Tuning a nanobody against the ATP synthase epsilon chain

A phenylalanine projects from a strand of the bacterial ATP synthase epsilon chain, in a site that combines hydrophobic and acidic side chains. Here a nanobody is designed against that site. All structures are computed, and every verdict on binding is a prediction from the modelled interface, not a measurement.

Target sequence: MALNVELVSPTQQVWSGQAVMVSARTTDGDLGILPGHTPLFGVLVDGAVSIKGVDGTTKEFNVQGGFLSVSNNRVSILTESVN

Starting nanobody: QVQLQESGGGLVQAGGSLRLSCAASGTSFIVLRMGWYRQAPGKERELVAGIRLDLSTKYADSVKGRFTISRDNAKNTVYLQMNSLKPEDTAVYYCAVLVFLSDSPPEFKDYWGQGTQVTVSS

Numbering runs sequentially along each chain, not by an antibody scheme. The phenylalanine is target F67, initially touched by binder I30 and L32 in CDR1 and F100 in CDR3. Binder R33 and R52 form salt bridges with target E80 and D46, respectively. Each step mutates the template, meaning the best nanobody so far.

1. What does L32→H do in CDR1? Prediction: the modelled interaction gets weaker. Leucine lies against target G66, F67 and E80, whereas the histidine variant cannot be placed reliably. A polar ring may suit this partly hydrophobic spot poorly.

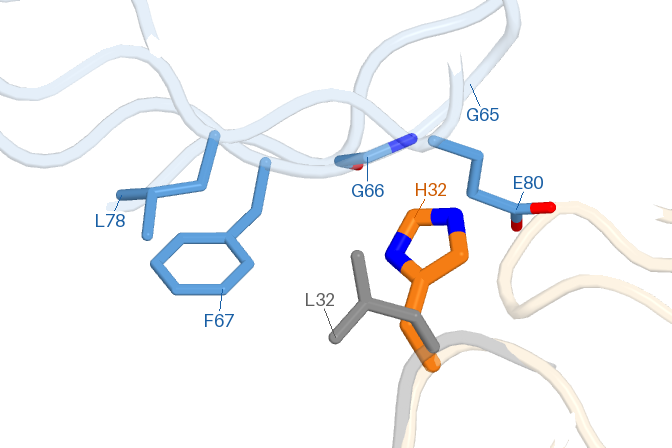
L32→H overlaid on the template's pose, with the old side chain gray, the new one orange, and target G65, G66, F67, L78 and E80 blue. These views use one predicted model apiece and draw its polar contacts as dashes; some don't hold up in repeat predictions, and the text doesn't count them.

2. How do L32→F and, in CDR2, R52→Y fare together? Prediction: binding is much weaker, and the pose is uncertain. Tyrosine lacks the charge that pairs arginine with target D46, and phenylalanine may crowd the strand around target F67. Either could be responsible.

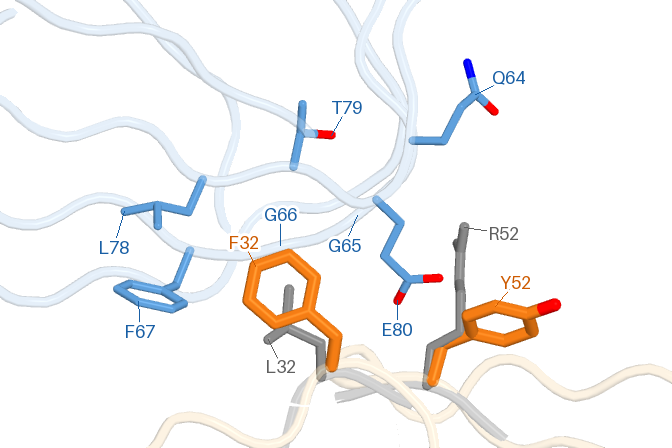
L32→F and R52→Y overlaid on the template's pose, near target G66, F67 and E80.

3. What about D103→G and P106→G in CDR3? Prediction: the modelled interface improves, and this variant becomes the template. Neither position touches the target steadily before or after, so contacts do not explain the gain. Glycines may let the loop settle more easily.

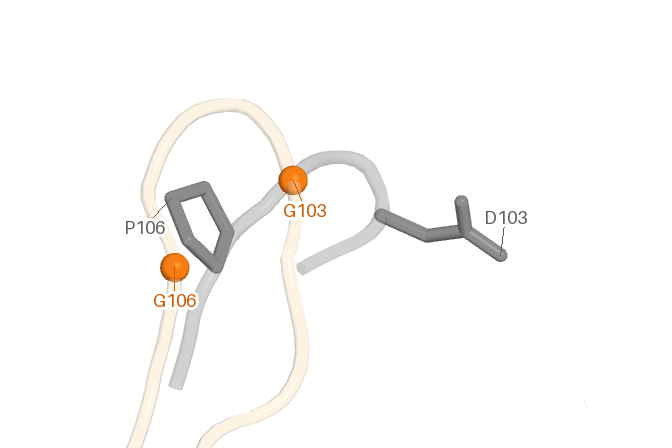
D103→G and P106→G, with no target residue close enough to show.

4. What follows from I30→Q in CDR1? Prediction: the modelled interface deteriorates sharply. Isoleucine rests against target F67, while the glutamine variant has no dependable pose. A polar amide is probably a poor substitute for hydrocarbon beside that ring.

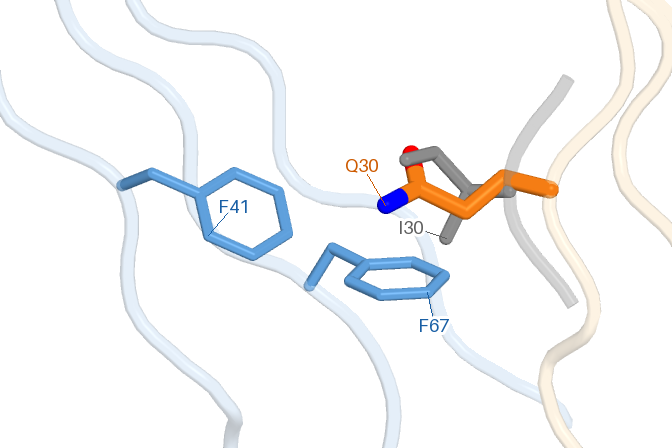
I30→Q beside target F41 and F67.

5. How does L32→H behave on the current template? Prediction: binding is far weaker. Here leucine's contact is with target E80, and histidine again leaves the placement unresolved. Losses on both templates suggest that the problem lies with histidine at this position.

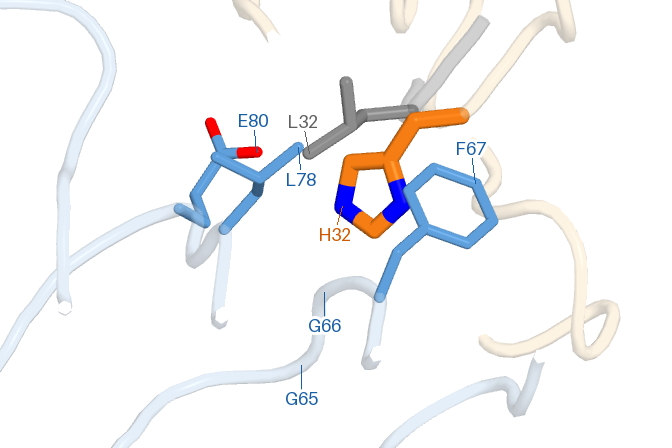
L32→H among target G66, F67, L78 and E80.

6. What happens with R52→K and F100→V? Prediction: the modelled interaction gets much weaker. Lysine keeps the salt bridge to target D46 but loses arginine's packing against target E80. Valine still touches target F67 and L78. Binder L32 gains contact with target G66, as do binder R33 and L98 with target E80, but these additions apparently cannot offset the smaller side chains.

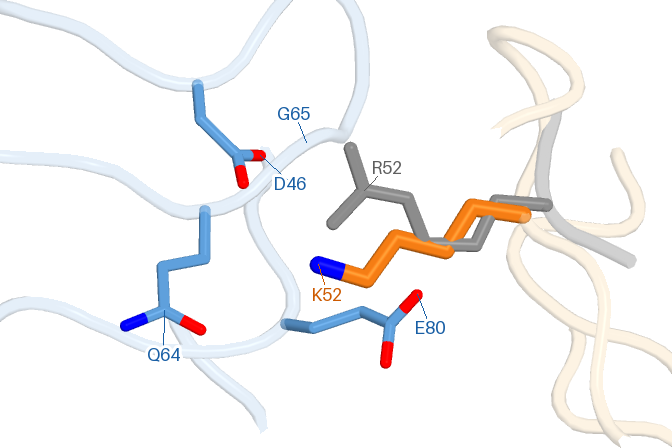
R52→K near target D46, Q64, G65 and E80.

7. What is the effect of L32→I with F100→L? Prediction: the pair is expected to impair binding severely. In the template, position 32 meets target E80 and position 100 meets target F67 and L78; the variant cannot be positioned with confidence. Both replacements are hydrophobic, so shape or aromatic character probably matters too.

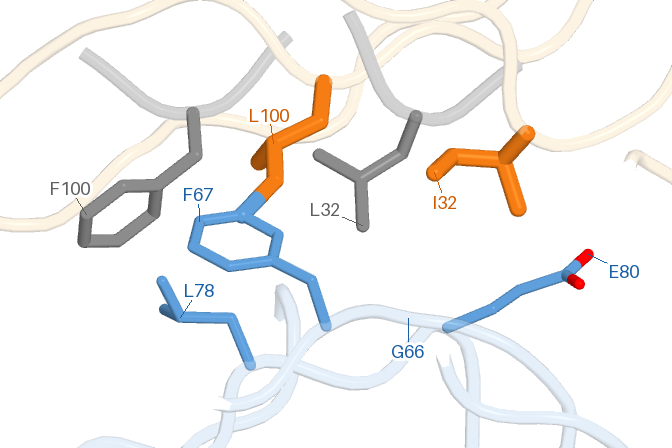
L32→I and F100→L with target G66, F67, L78 and E80.

8. Where do I30→Y and, in CDR3, F108→T lead? Prediction: the modelled interface deteriorates greatly, leaving no trustworthy pose. Binder F108 covers target V8, S9, P10 and L78, a patch that threonine is probably too small to span. Tyrosine may also be too bulky for isoleucine's place beside target F67.

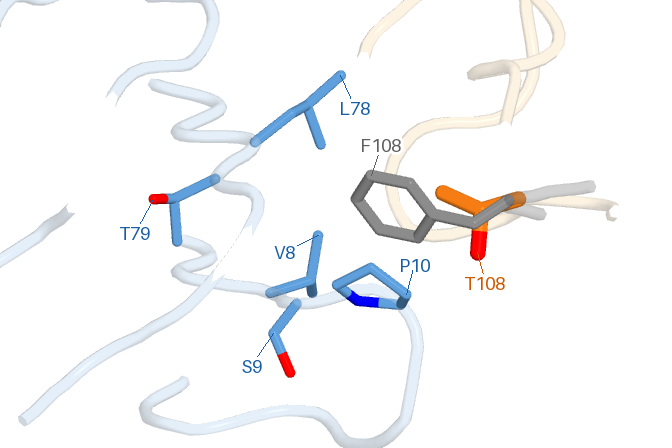
F108→T facing target V8, S9, P10, L78 and T79.

9. How does L53→V in CDR2 combine with F100→Y? Prediction: binding is much weaker. Valine retains leucine's contacts with target V43 and F67. Position 100 keeps target L78 but loses target F67, while binder R33 adds packing against target E80. Poorer coverage of the target's ring may contribute, though this step cannot separate the mutations.

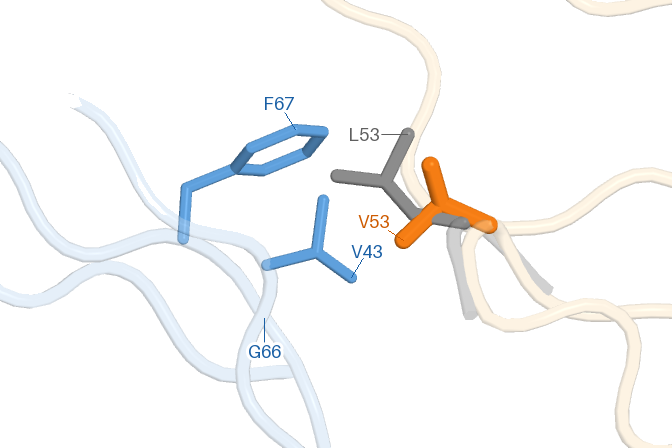
L53→V next to target V43, G66 and F67.

10. What does F100→Y do alone? Prediction: the modelled interaction gets stronger, and tyrosine joins the template. It preserves the aromatic ring and its contacts with target F67 and L78, which leaves the benefit of the hydroxyl unexplained. The comparison implicates L53→V in step 9, at least alongside tyrosine.

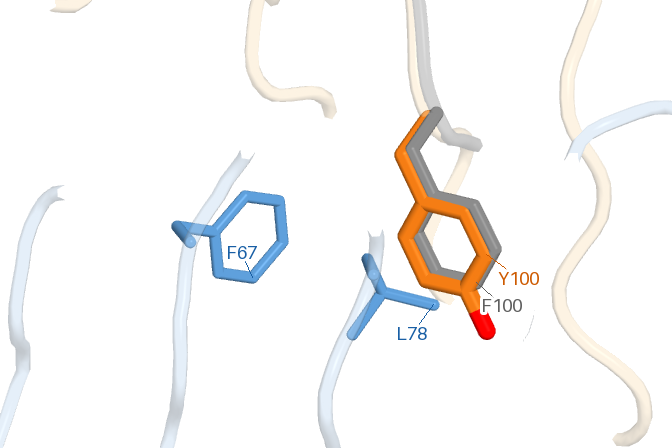
F100→Y beside target F67 and L78.

11. What comes of F29→M in CDR1 with V99→A in CDR3? Prediction: the modelled interface improves, and both are carried forward. Neither position holds a steady target contact before or after. Elsewhere, binder L32 trades target E80 for target G66, L78 and T79, binder I30 leaves target F41, and binder R52 loses its packing against target E80. The benefit may be indirect, through resettled loops.

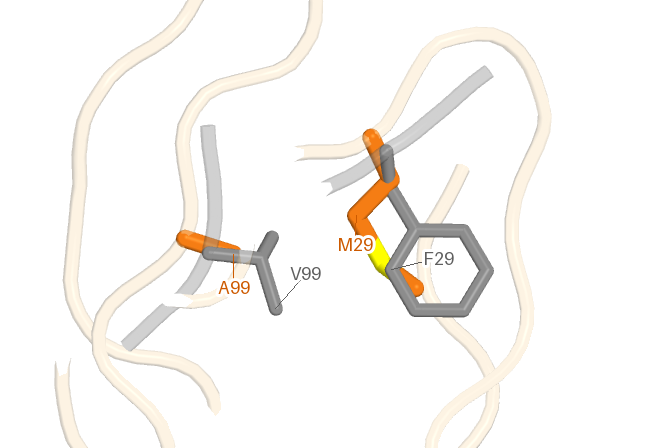
F29→M and V99→A, with no target residue within drawing range.

12. How does L98→M in CDR3 fare? Prediction: the modelled interaction gets far weaker. Leucine touches target P10 and E80, but methionine keeps only the proline. Binder L32 also loses target G66, L78 and T79, although binder I30 regains target F41. The branched leucine may help hold the neighbouring packing in place.

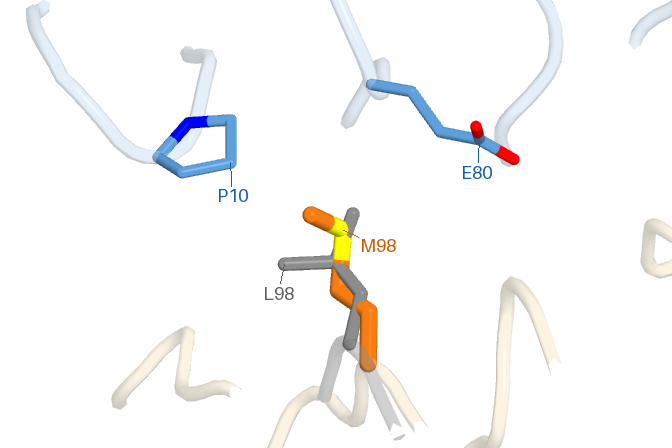
L98→M near target P10 and E80.

13. What does D54→S change in CDR2? Prediction: binding is weaker. Aspartate only grazes target T27, V43, L44 and V45, and serine brushes all but the last. Binder R52 gains packing and a salt bridge with target E80, but binder L32 loses target L78 and T79, and binder F108 loses target T79. That lost packing may outweigh the new charge pair.

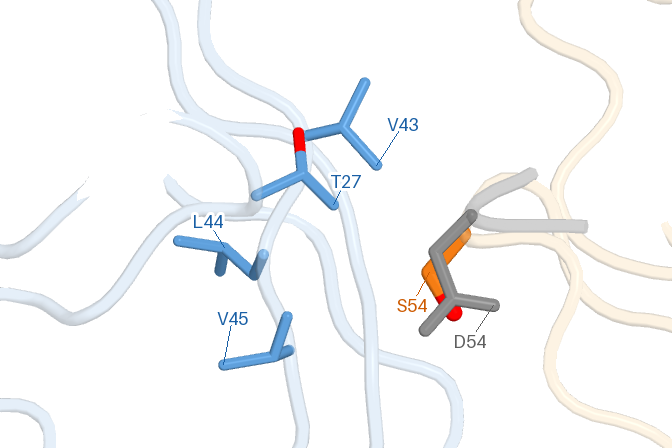
D54→S alongside target T27, V43, L44 and V45.

14. What about L32→Y? Prediction: the modelled interface deteriorates markedly. Leucine now nestles against target G66, L78 and T79, while the tyrosine variant finds no convincing placement. Together with the histidine results, this suggests that the space suits leucine better than a rigid ring.

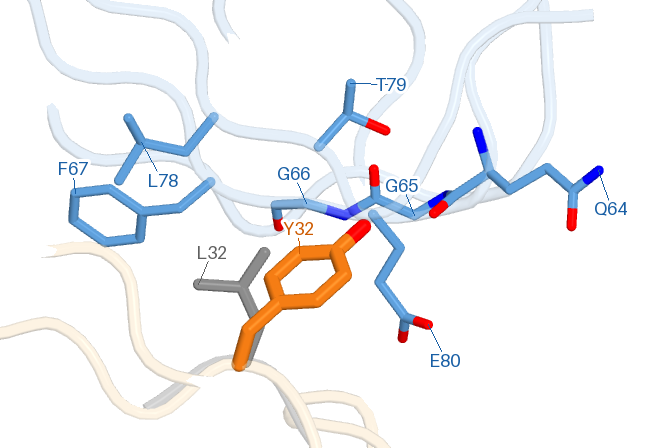
L32→Y overlaid on the template's pose, near target G66, F67, L78 and T79.

15. What results from I30→M with R52→L? Prediction: these mutations are expected to impair binding greatly, and the pose is unclear. Leucine cannot reproduce arginine's salt bridge to target D46, and flexible methionine may fit target F67 and L78 less snugly than isoleucine. Their separate effects are unknown.

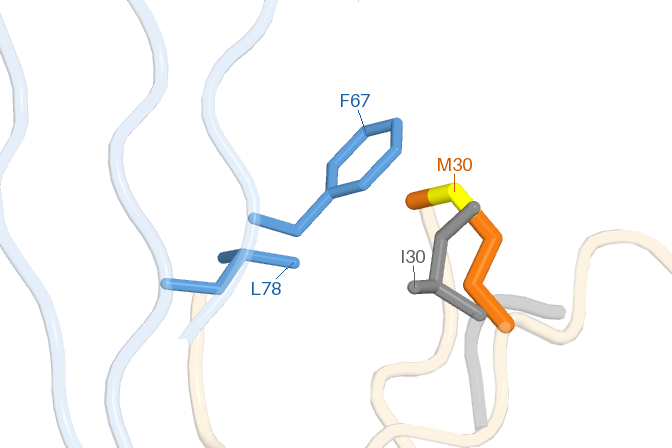
I30→M overlaid on the template's pose, beside target F67 and L78.

16. How do D54→L and F108→L act together? Prediction: the modelled interaction gets much weaker, with no reliable arrangement of the complex. Leucine may cover target V8, S9, P10, L78 and T79 less fully than phenylalanine. Replacing the lightly touching aspartate with a hydrophobic residue could also disturb CDR2.

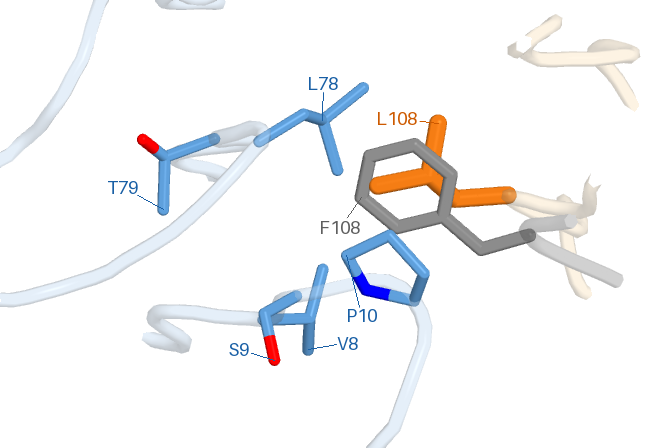
F108→L facing target V8, S9, P10, L78 and T79.

The best design is the template from step 11, carrying F29→M, V99→A, F100→Y, D103→G and P106→G. Its predicted binding is far stronger than the starting nanobody's, and its interface is modelled with confidence.

Final nanobody: QVQLQESGGGLVQAGGSLRLSCAASGTSMIVLRMGWYRQAPGKERELVAGIRLDLSTKYADSVKGRFTISRDNAKNTVYLQMNSLKPEDTAVYYCAVLAYLSGSPGEFKDYWGQGTQVTVSS

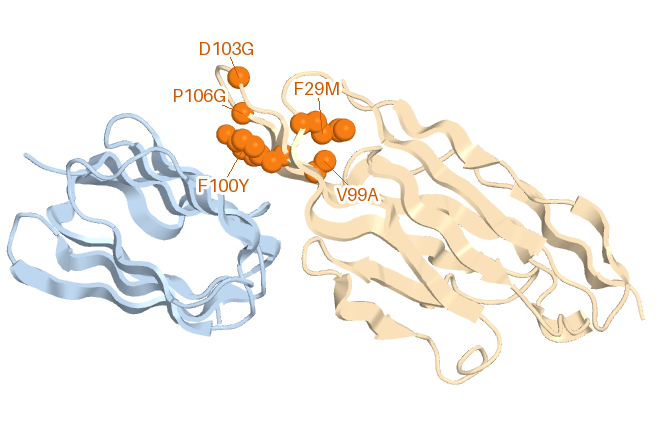
The final complex, with the target pale blue, the binder pale orange and side chains that differ from the start as orange spheres.

The predictions favor a binder that covers the target's hydrophobic strands with closely fitting side chains. Aliphatic residues supply much of this surface: binder I30 on target F67 and L78, binder L32 on target G66, L78 and T79, binder L53 on target V43 and F67, and binder L98 on target P10 and E80. Aromatic rings complete it, with binder Y100 on target L78 and binder F108 spanning target V8 to P10, L78 and T79. Binder arginines R33 and R52 pair with target E80 and D46.

The predictions disfavor rings at binder position 32, glutamine at 30, methionine at 98 and serine at 54. Shrinking binder residues 53, 100 or 108, or replacing R52, also looks costly, though that evidence comes from paired mutations. They favor keeping the contacting side chains nearly intact while adjusting nearby loop residues that have no steady contact with the target.